Nanobody substitutions against a bacterial holo-[acyl-carrier-protein] synthase

The target is holo-[acyl-carrier-protein] synthase from a candidate division TA06 bacterium, an enzyme that attaches the phosphopantetheine arm to acyl carrier protein.

Target sequence: MGITPKAGEEEIQVGIDLVEVGRVQRLIEKWGERFKRRVFTDGEIAFSETLKNKYQSYASRFCAKEALLKAIGTGLSHGVRWKDMEVVDDGRRKPSFSLEGRVAELVGERRVTLSLSHTSEYATAIVILS

The binder is a nanobody, a single antibody domain that reaches its target mainly through three loops, CDR1, CDR2 and CDR3.

Starting nanobody sequence: QVQLQESGGGLVQAGGSLRLSCAASGNTDGIFVMGWYRQAPGKEREFVASIDYEGRTNYADSVKGRFTISRDNAKNTVYLQMNSLKPEDTAVYYCAVSFTLFAGRGGGYGYWGQGTQVTVSS

Predicted complex (target, then binder):
Amino acid sequence: MGITPKAGEEEIQVGIDLVEVGRVQRLIEKWGERFKRRVFTDGEIAFSETLKNKYQSYASRFCAKEALLKAIGTGLSHGVRWKDMEVVDDGRRKPSFSLEGRVAELVGERRVTLSLSHTSEYATAIVILS
Amino acid sequence: QVQLQESGGGLVQAGGSLRLSCAASGNTDGIFVMGWYRQAPGKEREFVASIDYEGRTNYADSVKGRFTISRDNAKNTVYLQMNSLKPEDTAVYYCAVSFTLFAGRGGGYGYWGQGTQVTVSS
């Protein structure tokens, strides 16, 4: 059936991102703790630092946050902060977001679905708001 | 909060050159991408050039080979060297910055300057 959605109906928003692990590693090495503390929560840092491939973990979380920003469409403006987005991934469950602050307000009551994948060289993420 | 101040605009004859500057101030740590857009009267704002924190550049086809973007990370300043200027380059030029890696040709910039006028006379 070819029904066009009416104006004002909620639409699915999607964001996808692809990031080189090496770029995130160089950012962390170049800007050190200032970059890590700006972008990642204490929980994300603590988890990533337990891993042999910690830069893959950092890159995946960075990529996930960029994908969410793409889905929302605002970027890091109007009070949106990196640390208001936390990727929750304990290795036993699907990764998900814990959101607060301005980004939580922009998402509202919509469902946020996150999927992550990576290789040694790349991290990718898709976020669906529905 | 970041604030952007453009400078270097003005009136120049066709074939001439100008160098635009844009200084970022305030909370500037983590500016990944800096770029230039322009808007001519009666037209939509259009992408001109961008440069990321590692020096990777992108250019609109209309300026490729004539314009060069560069940045000084110590000063948080982006430059646009505009050579071989044409009357079609007449526009208000806007500086933009992003704290994400995905900003560029297609947008995604969170902070914009007030603009500087470039007028190229024939």

Residues are numbered straight along each chain as shown. Structures and outcomes alike are computed, not measured, so every effect on binding described here is a prediction.

Where does the starting nanobody sit? Mostly against target helices that mix greasy side chains (L27, W31, F35, F62) with positive ones (R23, R26, R34, R38). In the model, the binder's CDR1 brings D29 to the target's R34 and F32 to the greasy patch. CDR2 sets D52 and E54 against target arginines, with Y53 beside L27 and W31. CDR3 lays F99, T100, L101 and F102 along a stretch running from the target's L76 and W82 to F62, E66, L69 and K70. Each trial below makes one or two substitutions in the parent sequence, meaning the best design so far.

1. Would the L101V variant be preferred over the parent sequence for engaging the target? The binder's L101, in CDR3, rests against the target's R23 and F62, and its backbone hydrogen-bonds to E66. No, the parent sequence is predicted to bind much better. The model does not settle on a reliable placement for V101, so there are no new contacts to read. Valine is greasy too but smaller, which may leave this spot less well filled, though that alone hardly explains so large a drop.

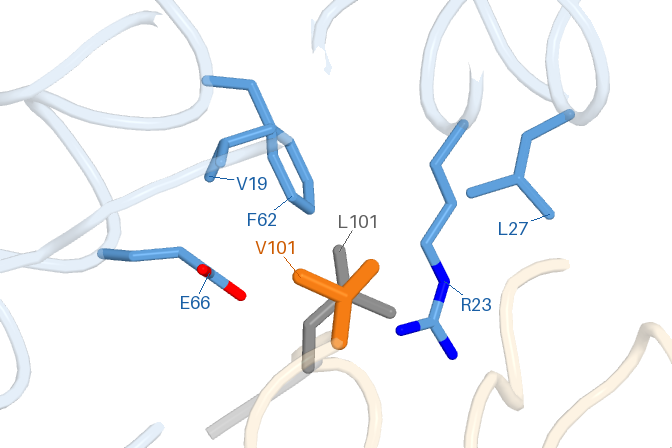
Close-up of L101V, with the old side chain gray, the new one orange and the target's V19, R23, L27, F62 and E66 in blue. Throughout, dashed lines are the polar contacts of just the one model drawn; a bond that most other predictions lack is treated as absent in the text.

2. What does Y53H + F102L do to the interaction with the target? In the parent sequence, the CDR2 residue Y53 hydrogen-bonds to the backbone of the target's R23 and lies against L27 and W31, while F102 in CDR3 covers E66, L69 and K70. The pair is predicted to loosen the interaction greatly. Neither H53 nor L102 gets a dependable position in the model. Both substitutions give up a large aromatic side chain, a plausible cause, but the trial cannot say which one matters more.

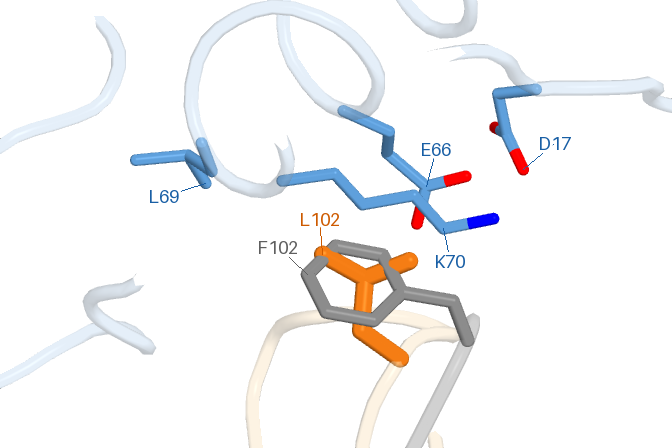
Close-up of F102L, with the target's D17, E66, L69 and K70.

3. Does L101K affect how the binder engages the target? The position is again L101, beside the target's R23 and F62. It seems to: binding is predicted to weaken by a wide margin. The modelled placement of K101 is too uncertain to give contacts. A likely reason is that lysine puts a positive charge where a greasy side chain had been, close to the positive R23.

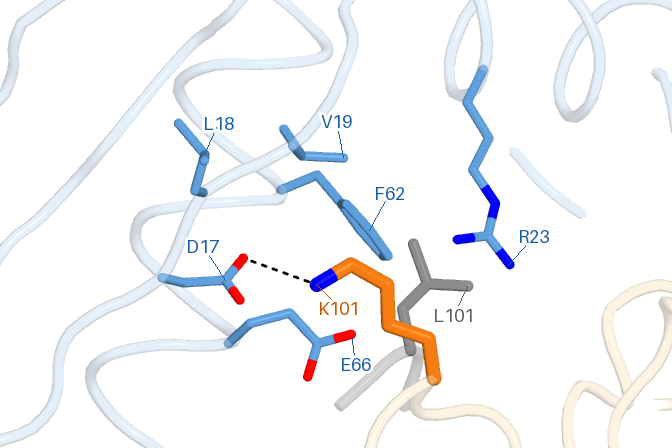
Close-up of L101K, with the target's D17, L18, V19, R23, F62 and E66.

4. How is the thermodynamic favourability of binding affected by Y53F + G110E? Y53 holds the backbone of the target's R23 and touches L27 and W31; G110, late in CDR3, only just reaches the target's S77. Favourability is predicted to go up, and both substitutions are carried forward. F53 keeps its contact with L27 but loses the hydrogen bond, which needed tyrosine's hydroxyl. E110 now lies along G75, L76 and S77 and hydrogen-bonds to the backbone of L76. The new contacts at 110 may account for the gain, but the two changes came together and the credit cannot be divided.

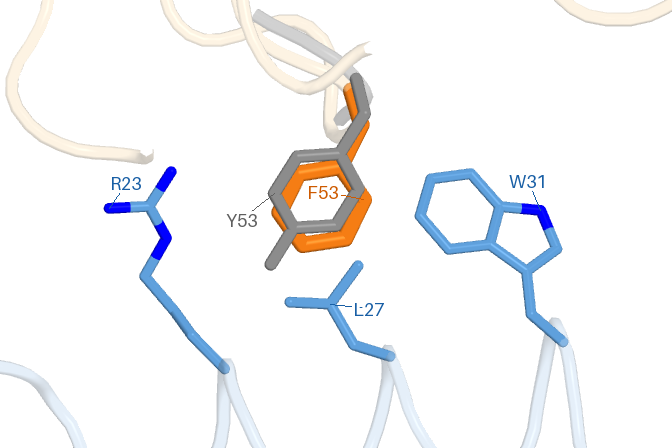
Close-up of Y53F, with the target's R23, L27 and W31.

5. Would the E110P variant be preferred over the parent sequence? The binder's E110 touches the target's G75, L76 and S77 and hydrogen-bonds to the backbone of L76. No, the parent sequence is predicted to bind better. P110 keeps only the contact with L76. Proline's side chain has no polar group to replace the lost hydrogen bond, which probably contributes. The result suggests that glutamate is useful here, though it does not show how glutamate compares with the original glycine.

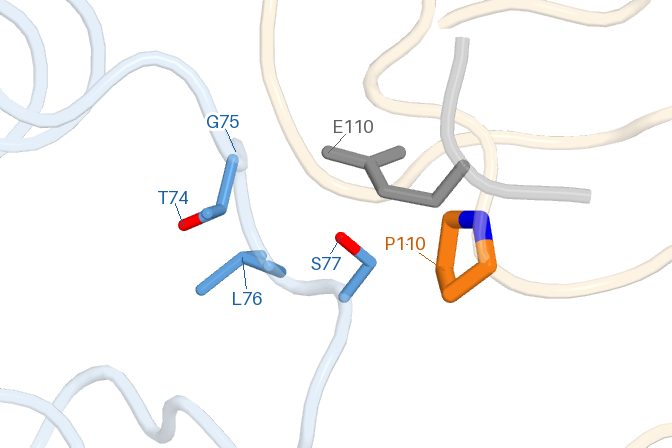
Close-up of E110P, with the target's T74, G75, L76 and S77.

6. What does T28I do to the interaction with the target? T28 is in CDR1 and makes no lasting contact with the target. Nothing notable is predicted; the interaction holds, and the parent sequence is kept. I28 makes no lasting contact either. The binder's F32 loses its touch on the target's W31, with no visible cost. A side chain that does not meet the target would be expected to have little direct influence.

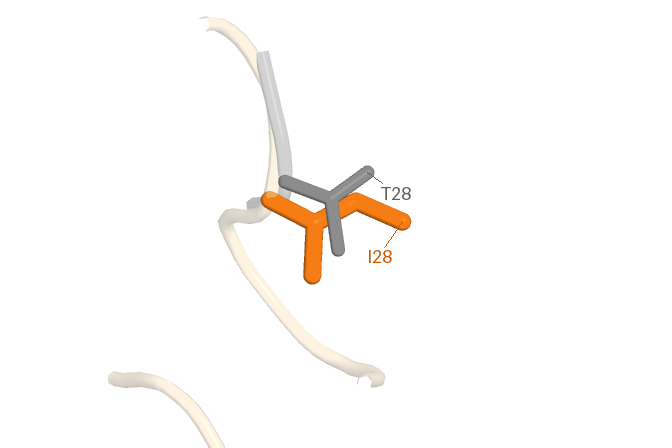
Close-up of T28I, where no target residue is close enough to be drawn.

7. Does F99Y affect how the binder engages the target? F99, at the start of the CDR3 contact stretch, rests on the target's L76. It doesn't appear to: predicted binding is about the same, and the parent sequence stays. Y99 rests on L76 as well. Tyrosine keeps the aromatic ring and adds a hydroxyl, so the ring is probably the part that counts.

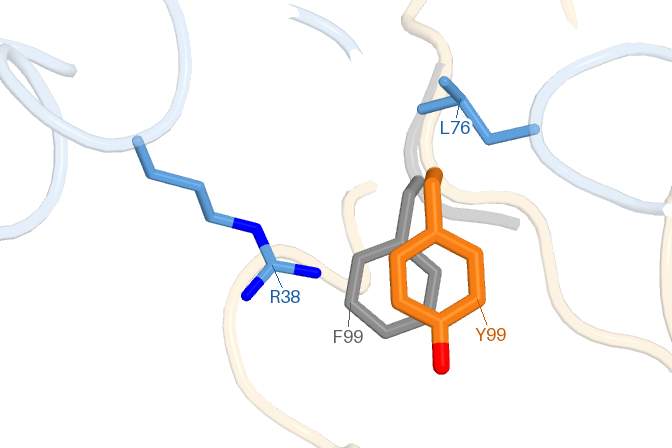
Close-up of F99Y, with the target's R38 and L76.

8. How is the favourability of binding affected by T100S? The binder's T100 sits against the target's L76 and W82. It is predicted to go down sharply. S100 still touches L76 and gains a hydrogen bond to E66, but it no longer reaches W82. Elsewhere in the binder, F32 loses W31, R56 loses its salt bridge with E20, and L101 loses L27. Serine lacks threonine's methyl group, which may explain the missing contact with W82; why the wider interface suffers so much is not clear from the contacts.

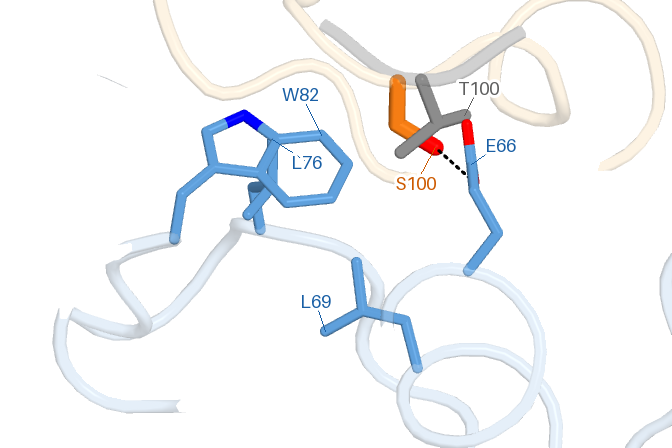
Close-up of T100S, with the target's E66, L69, L76 and W82.

9. Would the F32I variant be preferred over the parent sequence? F32, in CDR1, lies among the target's L27, W31, F35 and F62. Yes, it is predicted to bind better, and I32 joins the parent sequence. I32 touches only L27 and W31, but the binder's D29 gains a salt bridge with the target's R38, and F53 now reaches R26. Isoleucine is smaller yet still greasy, so it may keep the essential contact while leaving its neighbours more room.

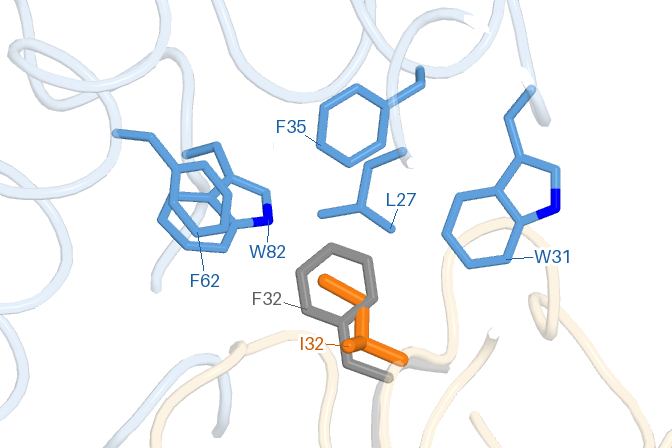
Close-up of F32I, with the target's L27, W31, F35, F62 and W82.

10. What does G30F do to the interaction with the target? G30, also in CDR1, has no side chain and comes only marginally near the target's W31 and R38. The substitution is predicted to tighten the interaction, and F30 is carried forward. The new ring lies against W31, R34, F35 and R38, and the binder's E54 gains contact with R26. The likely reason is simple: a large aromatic side chain now covers a surface that glycine left almost bare.

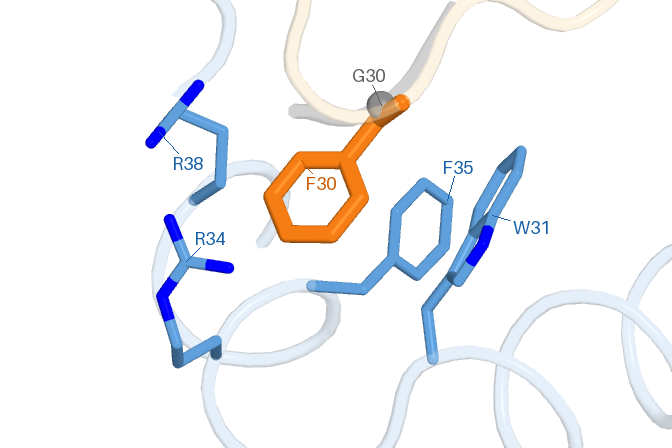
Close-up of G30F, with the target's W31, R34, F35 and R38.

11. Does F30A + F102W affect how the binder engages the target? F30 covers the target's W31, R34, F35 and R38, while F102 covers E66, L69 and K70. It seems to: binding is predicted to weaken greatly. A30 reaches only W31 and F35, whereas W102 touches the same three residues as F102 did. The binder's D29 swaps its salt bridge with R38 for a backbone hydrogen bond, I32 loses W31, and F53 loses K30. N27 gains a hydrogen bond to R38, and L101 gains contact with V19. Alanine's small size is a likely part of the harm, but this trial alone cannot separate the two changes.

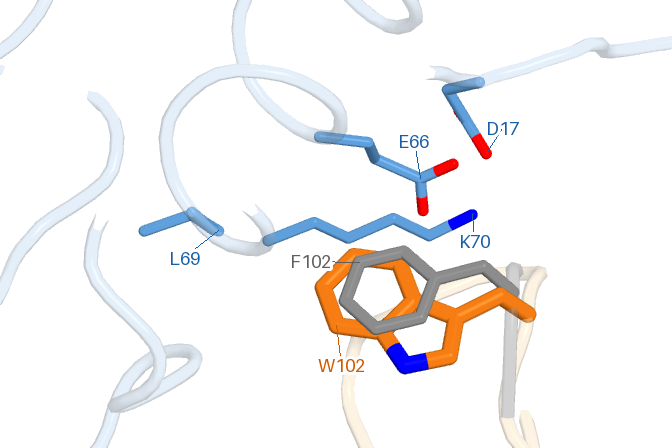
Close-up of F102W, with the target's D17, E66, L69 and K70.

12. How is the favourability of binding affected by F99V? F99 rests on the target's L76, as before. It is predicted to go down sharply. V99 still touches L76, but the binder's F53 loses K30 and L101 loses R23. Valine is greasy but small and not aromatic, and the missing ring is the probable difference from the tyrosine tried earlier.

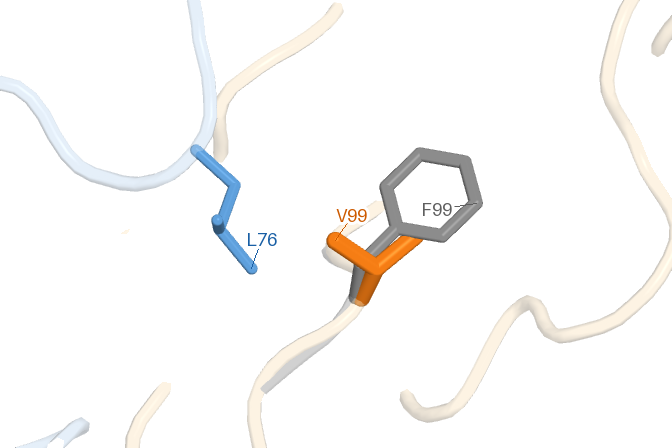
Close-up of F99V, with the target's L76.

13. Would the F30N variant be preferred over the parent sequence? F30 lies across the target's W31, R34, F35 and R38. No, the parent sequence is predicted to bind better. N30 keeps W31 and F35 and forms a hydrogen bond to R38, but contact with R34 is gone. A small polar side chain probably covers this partly greasy surface less well, and the added hydrogen bond does not make up for it.

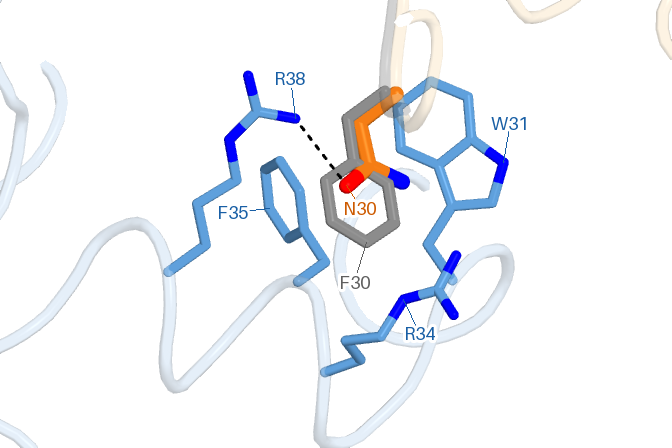
Close-up of F30N, with the target's W31, R34, F35 and R38.

14. What does F30V do to the interaction with the target? The same phenylalanine, with the same four target neighbours, is replaced. The substitution is predicted to loosen the interaction. V30 still meets W31, F35 and R38, and the binder's F99 gains contact with R38. Against that, D29 loses its salt bridge with R38, I32 loses W31 and F53 loses K30. Valine is greasy like phenylalanine, so its smaller size is the likelier problem.

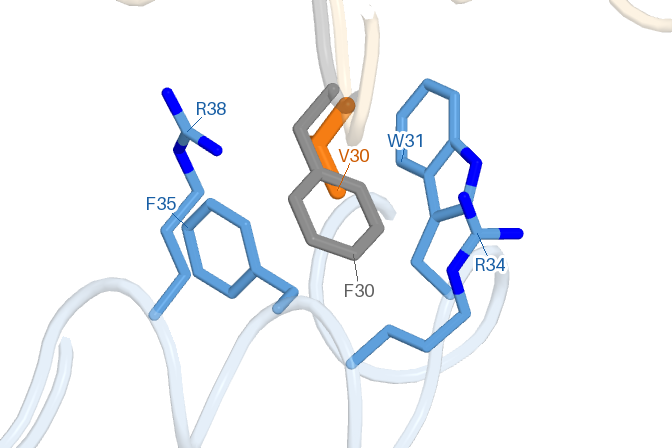
Close-up of F30V, with the target's W31, R34, F35 and R38.

15. Does D52S affect how the binder engages the target? D52, in CDR2, forms a salt bridge with the target's R23. It doesn't appear to: predicted binding is about the same, and the parent sequence is retained. S52 comes only faintly near R23, and the binder's E54 loses both its salt bridge and its packing with R26. Serine carries no charge, so the salt bridge must go. That its loss costs nothing visible suggests this charge pair adds little, though the contacts do not show why.

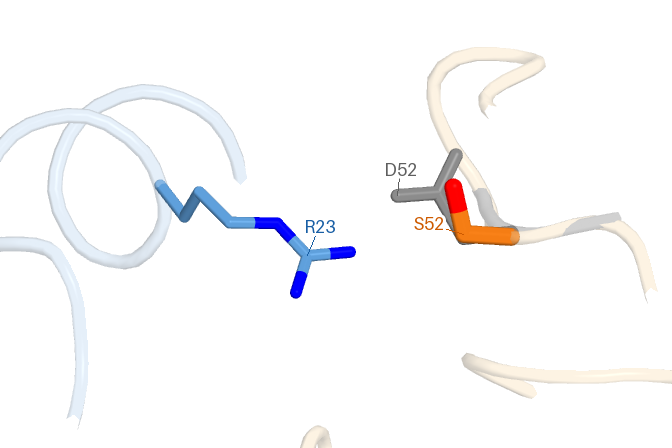
Close-up of D52S, with the target's R23.

16. How is the favourability of binding affected by F30A? This time the F30 change, away from W31, R34, F35 and R38, is made alone. It is predicted to go down. A30 touches only W31. The binder's D29 trades its salt bridge with R38 for a backbone hydrogen bond, I32 loses W31 and F53 loses K30, while F99 gains R38 and T100 gains W82. Alanine is probably too small to cover the patch. The drop is less severe than when F102W came with it, which hints that tryptophan at 102 also does harm.

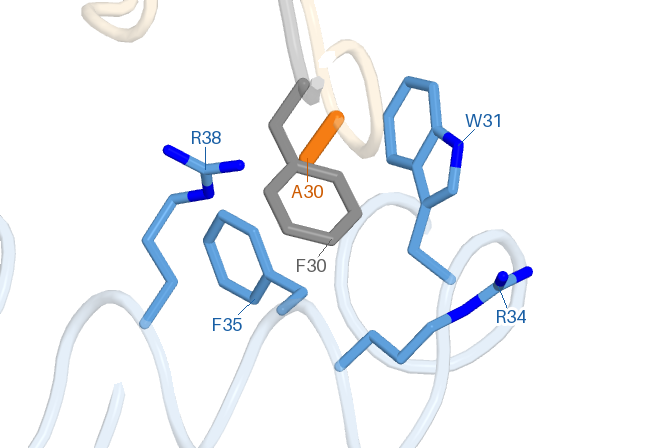
Close-up of F30A, with the target's W31, R34, F35 and R38.

17. Would the F99Y variant be preferred now that I32 and F30 are in the parent sequence? F99 still rests on the target's L76. No; neither is predicted to bind better. Y99 makes only fleeting contact with L76 and W82, and the binder's D29 loses its salt bridge with R38. As before, keeping an aromatic ring seems to be enough, even with these looser contacts.

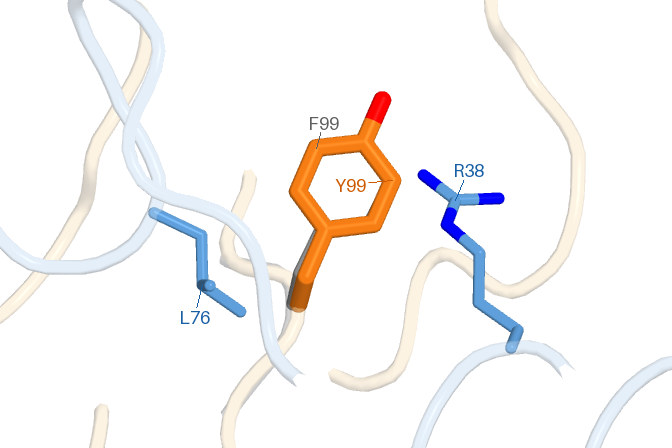
Close-up of F99Y in the later parent sequence, with the target's R38 and L76.

18. What does F53R + F99M do to the interaction with the target? F53 now lies against the target's R26, L27, K30 and W31, and F99 against L76. The pair is predicted to loosen the interaction greatly. Neither R53 nor M99 has a trustworthy position in the model. Arginine would bring a positive charge towards R26 and K30, a likely source of repulsion, but the share owed to F99M is unknown.

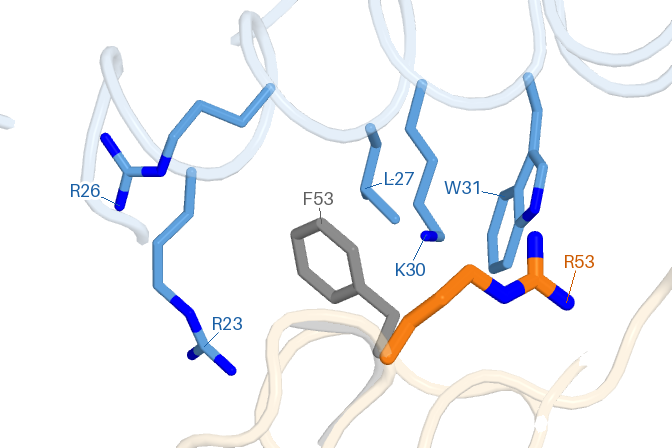
Close-up of F53R, with the variant laid onto the earlier design's pose and the target's R23, R26, L27, K30 and W31.

Which design is the overall best? It is the parent sequence left after the last trial, carrying Y53F, G110E, F32I and G30F. It is predicted to bind far better than the starting nanobody.

Final nanobody sequence: QVQLQESGGGLVQAGGSLRLSCAASGNTDFIIVMGWYRQAPGKEREFVASIDFEGRTNYADSVKGRFTISRDNAKNTVYLQMNSLKPEDTAVYYCAVSFTLFAGRGGGYEYWGQGTQVTVSS

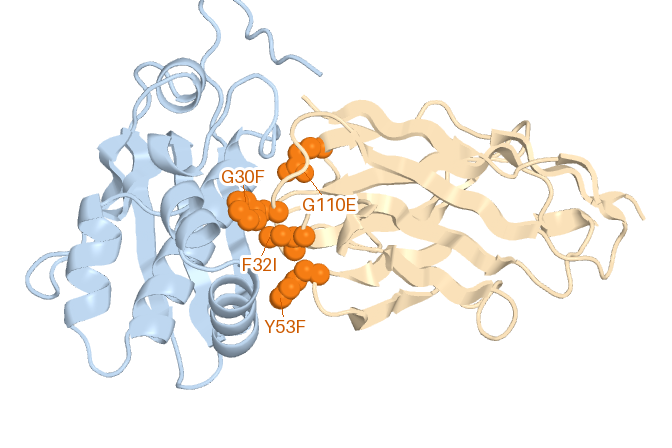
The whole final complex, with the target pale blue, the binder pale orange and the side chains that differ from the start shown as orange spheres.

What does this target want from a binder? The predictions favor greasy and aromatic side chains fitted closely to the helices, with acidic groups near the arginines around them. Position 30 wants a large aromatic: phenylalanine is favored over glycine, alanine, valine and asparagine. Position 32 does better with isoleucine than with the bulkier phenylalanine. Position 101 wants leucine, since both valine and lysine are predicted to be much worse. Position 100 wants threonine, and even serine is costly.

Position 99 needs an aromatic ring; phenylalanine and tyrosine are about equal, while valine does badly. Phenylalanine serves well at 53 and 102, but the alternatives there were tried only alongside other changes, so their individual costs stay uncertain. Glutamate at 110 is favored over proline, and it arrived with Y53F in a pair that improved the prediction.

Not every contact carries weight. D52 can lose its salt bridge with the target's R23 at no visible cost, and position 28 tolerates change. D29 and E54 sit well beside target arginines, but neither was itself substituted, so their value is inferred only from their contacts. What to avoid is clearer: small side chains at position 30, trimming at 99, 100 or 101, and added positive charge facing the target's R23, R26 and K30.